The starting design is a 69-residue minibinder whose three helices sit against a largely hydrophobic face of an anti-sigma factor antagonist from Actinoplanes aureus. All structures and binding effects described here are computed, not measured.

Target sequence: MPAGIGATAIATVTEDRSDVAVLHLRGELDADTAPQLQATLSQLLERPVPRIVVDLTALKFCDSVGLSALITSRQVILARGGWLRLAGANPFLAALLDTVGLSTYFPTFPSVAAALDA

Starting binder: MISKEEAKKIFEERKEELFEELFKKFIGLDMSPKRARRLALQFLELIFELIEETGDEELLETFYEKFFE

The binder's first helix lies along the target's Phe92 to Val100 stretch. Its second runs from target Phe61 past Ser64 and Leu67 to Ile71, and its third covers the target loop from Gly101 to Tyr105, with salt bridges to Arg74 and Asp98 on either side. This design is the reference until a mutant improves on it, and every mutation is made in the current reference.

M31S changes a methionine in the loop after the binder's first helix, where it rests against target Phe92. The mutant is a poorer predicted binder. Ser31 makes no lasting contact with the target, and binder Phe26 shifts toward Phe92, leaving target Thr99 and Val100. A short, polar side chain probably cannot cover the aromatic ring as methionine does.

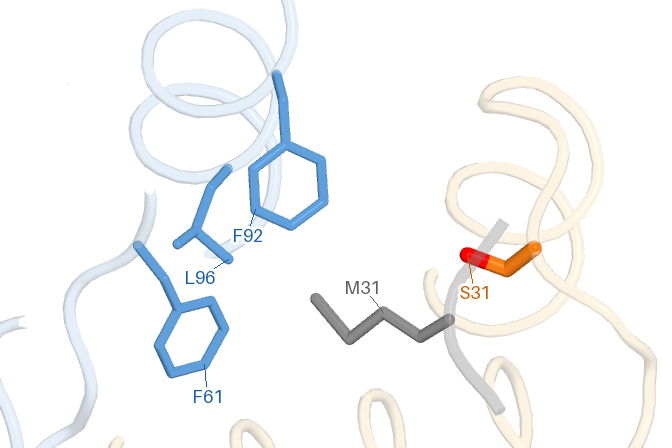
M31S near target Phe61, Phe92 and Leu96, with the old side chain in gray, the new one in orange and target residues in blue. The close-ups each come from a single predicted structure, whose polar contacts are dashed; the text goes by what most predictions agree on, which may be fewer bonds.

K66E reverses a charge in the third helix, where the lysine forms a salt bridge with target Asp98, hydrogen-bonds to its backbone and lies against Thr99 and Gly101. By the score, this mutant is inferior. Glu66 still meets Gly101, but its carboxylate now sits near Asp98, so attraction has likely turned into repulsion.

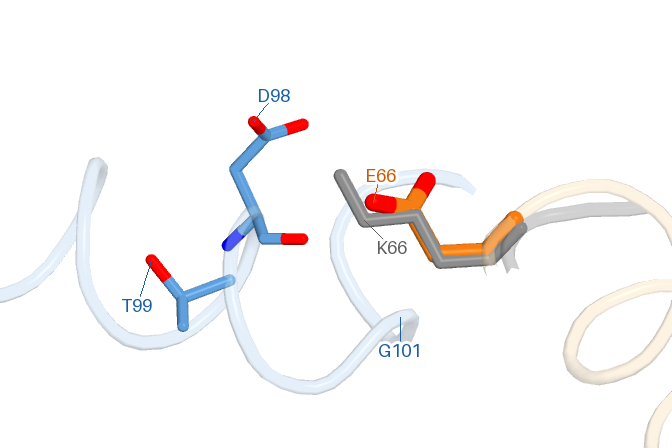
K66E with target Asp98, Thr99 and Gly101.

F43I replaces a ring in the second helix that contacts target Asp63, Ser64, Leu67 and Val100. Predicted binding is about the same, and the reference stays. Ile43 reaches only Ser64 and Val100, while binder Leu46 picks up target Ser68. In this setting, a fairly large aliphatic side chain seems an adequate substitute.

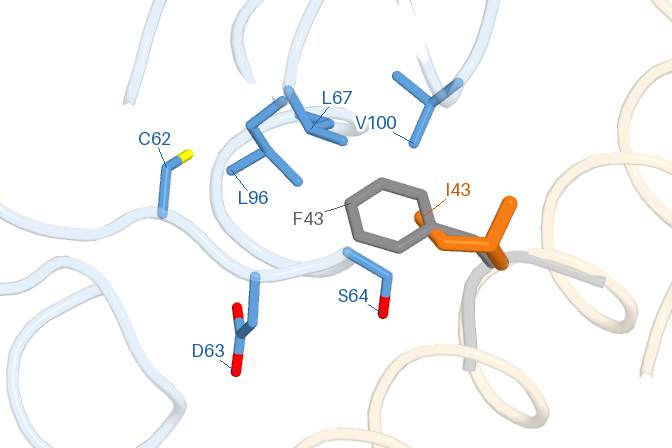
F43I among target Asp63, Ser64, Leu67, Leu96 and Val100.

K25V alters a first-helix lysine that leans on target Thr99. The mutant is a much better predicted binder and becomes the reference. Val25 meets target Phe92 instead, and the helix sits differently: binder Leu18 reaches Thr99, while Phe26 trades target Leu96, Thr99 and Val100 for Phe61 and Phe92. Replacing a long, charged side chain with a compact, nonpolar one plausibly lets the helix settle against these aromatic rings.

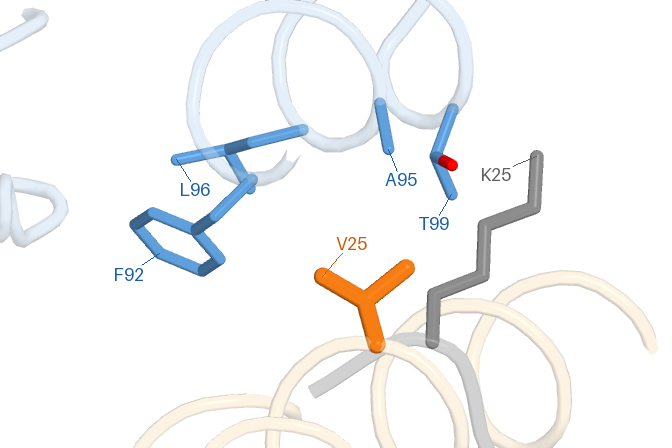
K25V with target Phe92, Ala95, Leu96 and Thr99, the old binder superimposed on the new pose.

F43V shortens the second-helix phenylalanine, which in the new reference contacts target Asp63, Ser64, Leu67 and Leu96. The result is far inferior by the score. Val43 only grazes Ser64, Leu96 and Val100, and the first helix loses its new contacts through Leu18 and Val25, as well as that of Phe26 with target Phe61. Valine is probably too small for the space, although isoleucine was tested on a different reference, so the two are not strictly comparable.

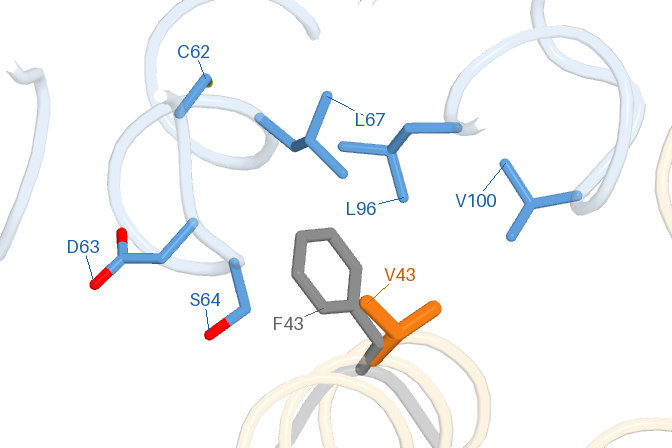
F43V with target Asp63, Ser64, Leu67, Leu96 and Val100.

F26R puts arginine in place of the first-helix ring that touches target Phe61 and Phe92. This gives a much poorer predicted binder. The complex cannot be modelled with confidence, so no new contacts can be described. Presumably a charged side chain is ill suited to this aromatic patch.

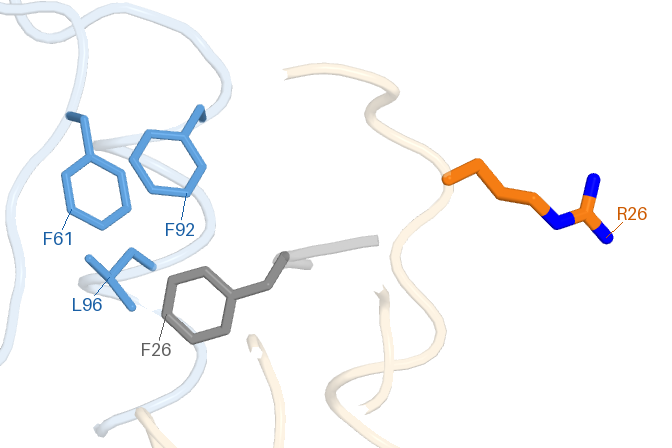
F26R near target Phe61, Phe92 and Leu96, the mutant superimposed on the earlier design's pose.

Q42G removes a second-helix side chain that only skims target Ser64. The score is essentially unchanged, and the mutation is not kept. Gly42 is just as marginal to Ser64, which suggests that the glutamine contributes little to the interface.

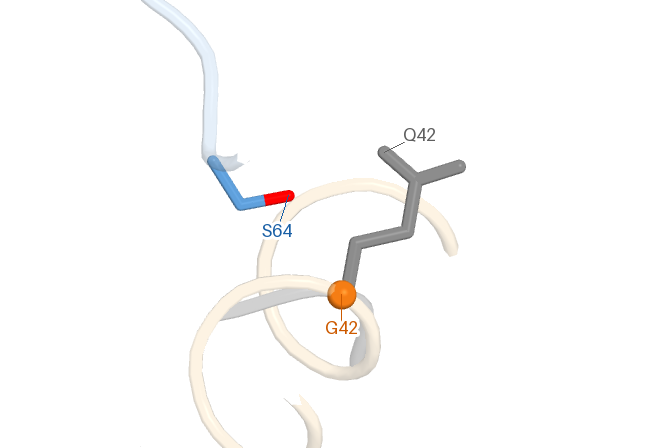
Q42G beside target Ser64.

L59I swaps a third-helix leucine, which rests on target Tyr105, for its isomer. The mutant is inferior by the score. Ile59 keeps Tyr105 and adds target Leu102, so the contacts do not explain the loss. Branching close to the backbone may suit this helical position less well.

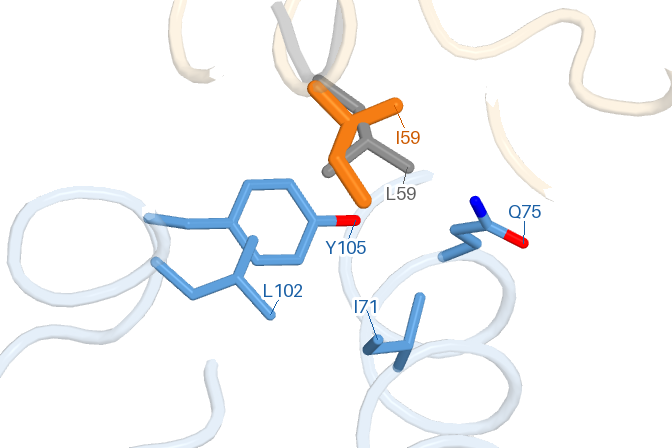
L59I with target Ile71, Gln75, Leu102 and Tyr105.

F43N introduces an amide where the binder's ring meets target Asp63, Ser64, Leu67 and Leu96. It makes a far poorer predicted binder. Asn43 contacts only target Val100, and binder Phe26 and Leu29 both leave target Phe61. Like valine, asparagine likely underfills the site, and it also brings a polar group into mostly nonpolar surroundings.

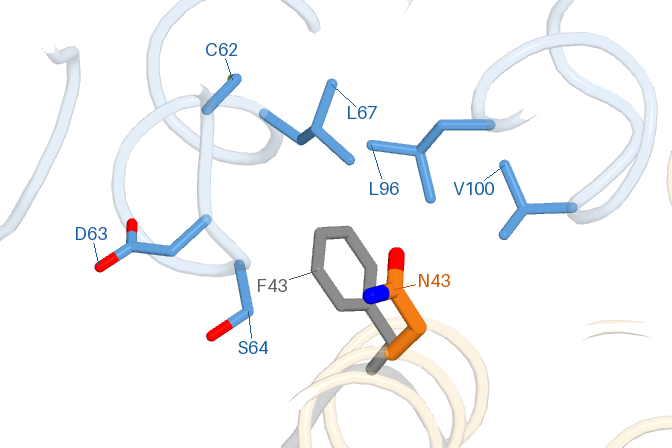
F43N amid target Asp63, Ser64, Leu67, Leu96 and Val100.

L59W enlarges the binder leucine that lies against target Tyr105. By the score, the mutant is greatly inferior. Trp59 retains Tyr105, reaches target Ile71 and hydrogen-bonds to the Val100 backbone, but the first helix loses contacts through Leu18, Val25 and Phe26. The indole may make room for itself by shifting the whole binder. Taken with isoleucine, this suggests a site that is particular about shape.

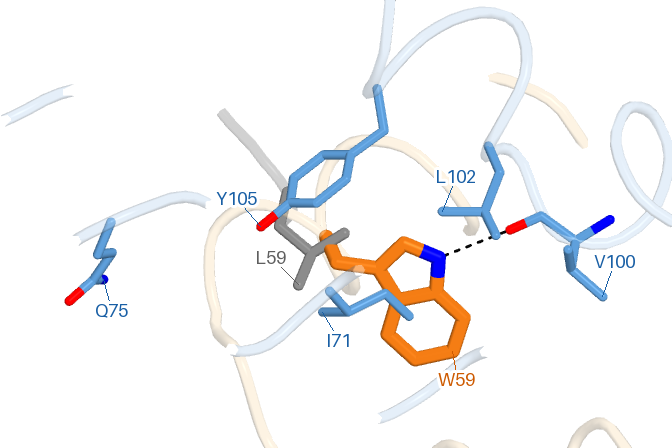
L59W with target Ile71, Val100, Leu102 and Tyr105.

L29F changes a first-helix leucine in contact with target Phe61 and Phe92. The mutant is level with the reference by the score and is set aside. Phe29 keeps only Phe92. Binder Phe26 moves from Phe61 to target Leu96, while Met31 takes up Phe61, so the nonpolar cluster seems to rearrange with no net gain.

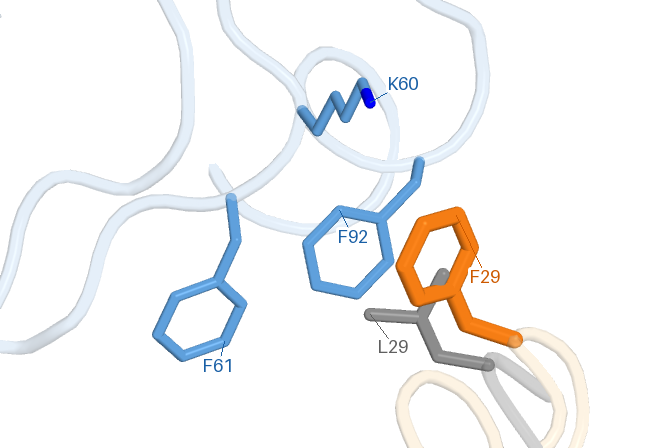
L29F near target Lys60, Phe61 and Phe92.

L39K places a charge in the second helix, where leucine touches target Phe61. This is a poorer predicted binder. Lys39 keeps Phe61 and forms a salt bridge with target Asp63, and binder Arg35 gains one with target Glu28. These ion pairs may be too exposed to water to repay the loss of leucine's fit against the ring.

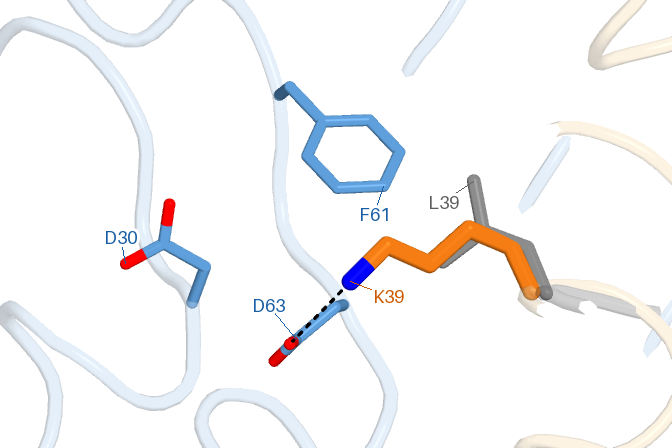
L39K with target Asp30, Phe61 and Asp63.

E21Y replaces a first-helix glutamate that just brushes target Thr99. The mutant proves far inferior by the score. Tyr21 is no more engaged, but the helix slips back toward its starting arrangement: binder Val25 and Phe26 meet Thr99, Leu18 leaves it, and the Val25 contact with target Phe92 and the Phe26 contact with target Phe61 disappear. That shift may account for the loss, though why tyrosine causes it is unclear.

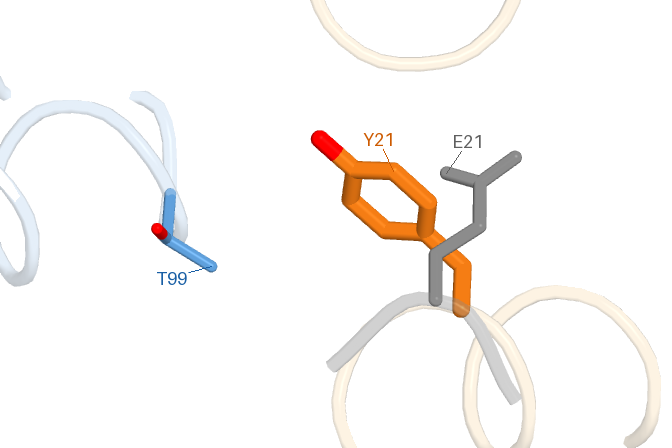
E21Y beside target Thr99, the old binder superimposed on the new pose.

L39W puts an indole in place of the binder leucine next to target Phe61. A much poorer predicted binder results. Trp39 spreads over target Phe61, Cys62 and Asp63, while binder Phe26 leaves Phe61 for Leu96. The larger ring probably crowds Phe26 out. As with lysine, touching more of the target does not appear to make up for leucine's fit.

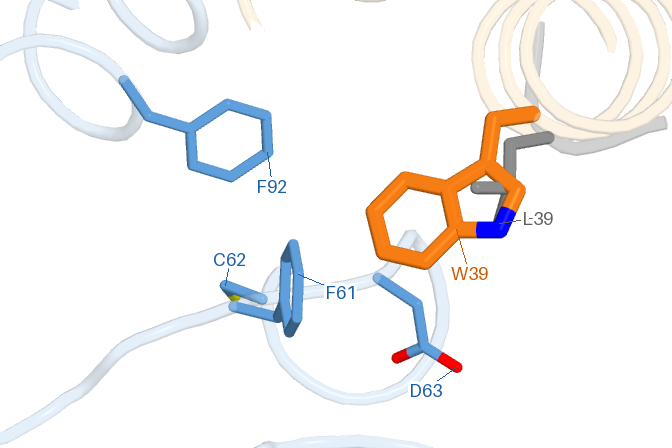
L39W with target Phe61, Cys62, Asp63 and Phe92.

T62A trims a third-helix threonine that lightly touches target Gly101, Thr104 and Tyr105. The mutant is superior by the score and becomes the reference, carrying K25V with it. Ala62 makes the same faint contacts, and binder Asp56 now lies against Tyr105. The contacts say little about the gain; alanine's stronger preference for a helix and its smaller size may help this segment sit against the target loop.

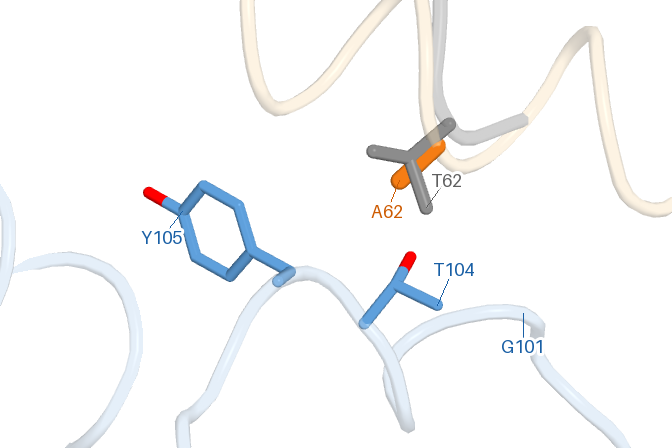
T62A with target Gly101, Thr104 and Tyr105.

F63Y adds a hydroxyl to the third-helix ring that rests on target Leu102. This mutant is a far poorer predicted binder. Tyr63 still meets Leu102, and binder Leu50 gains target Ile71, so no lost contact accounts for the drop. The hydroxyl may be buried without a hydrogen-bonding partner.

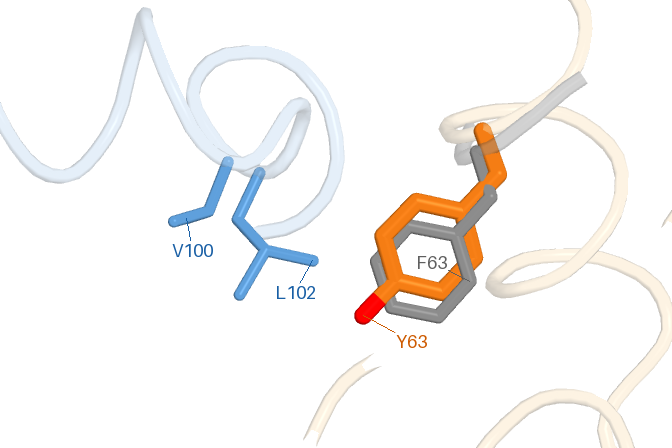
F63Y near target Val100 and Leu102.

K66R keeps the positive charge where the binder's lysine hydrogen-bonds to the backbone of target Asp98 and touches Thr99 and Gly101. The two designs are about equal by the score, so lysine stays. Arg66 preserves the Thr99 and Gly101 contacts and moves the hydrogen bond to the Thr99 backbone. Either basic side chain seems able to serve these carbonyls, which glutamate could not.

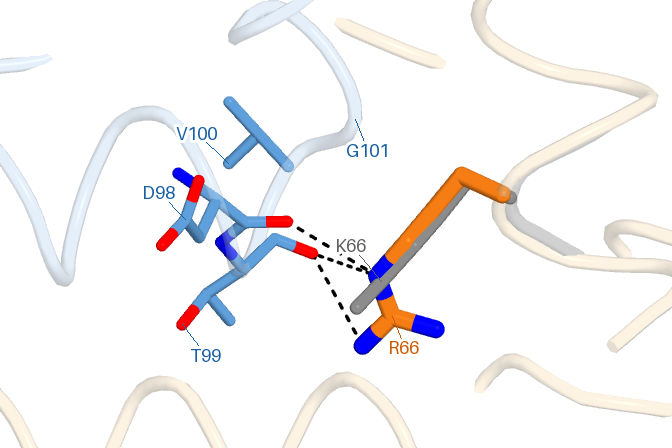
K66R with target Asp98, Thr99, Val100 and Gly101.

F63Q exchanges the binder ring on target Leu102 for a flexible amide. The outcome is far inferior by the score. Gln63 hydrogen-bonds to the backbone of target Val100 and Gly101 but gives up Leu102. Elsewhere, binder Leu18, Leu29 and Phe43 lose target Thr99, Phe61 and Leu67, respectively. Together with tyrosine, this points to a site that favors a wholly nonpolar side chain.

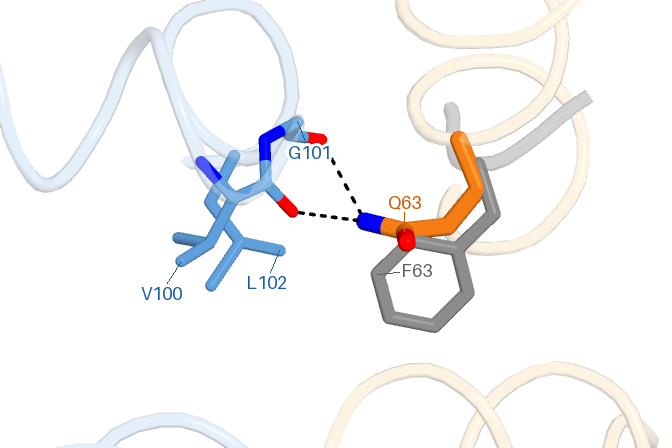
F63Q with target Val100, Gly101 and Leu102.

The best design of the run is K25V+T62A, a much better predicted binder than the start, with a confidently modelled interface.

Final binder: MISKEEAKKIFEERKEELFEELFKVFIGLDMSPKRARRLALQFLELIFELIEETGDEELLEAFYEKFFE

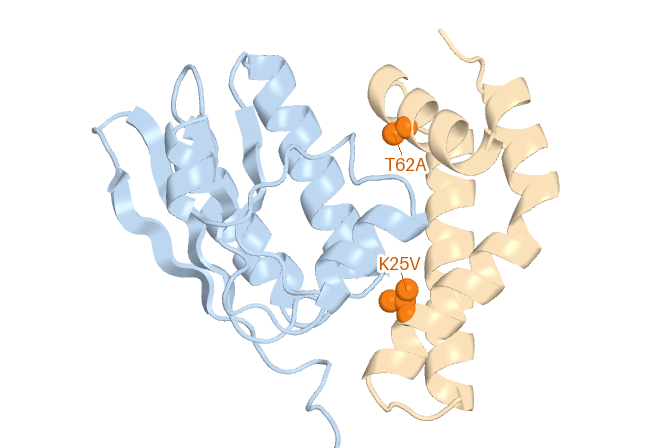
The final complex, with the target in pale blue, the binder in pale orange and the side chains that differ from the start as orange spheres.

For this target, the predictions favor well-fitted nonpolar side chains across the interface. The target's Phe61 and Phe92 are best met by binder Val25, Phe26, a leucine or phenylalanine at 29, and Leu39, while Leu18 and Leu22 cover target Thr99. Binder position 43 needs a large hydrophobic residue facing target Ser64, Leu67 and Leu96, with Leu46 and Ile47 extending that surface. In the third helix, the predictions prefer Leu59 against target Tyr105, Phe63 against target Leu102, and alanine over threonine at 62.

Polar contacts sit around the edge: binder Asp56 hydrogen-bonds to target Gln75 and Tyr105, Glu58 pairs with target Arg74, and lysine or arginine at 66 addresses the target backbone at Asp98 or Thr99. The predictions disfavor an acid at binder position 66, polar or charged replacements at 26, 31, 39, 43 and 63, valine at 43, isoleucine at 59, tyrosine at 21, and tryptophan at 39 or 59. An added salt bridge or hydrogen bond is not expected to help when it costs a good hydrophobic fit.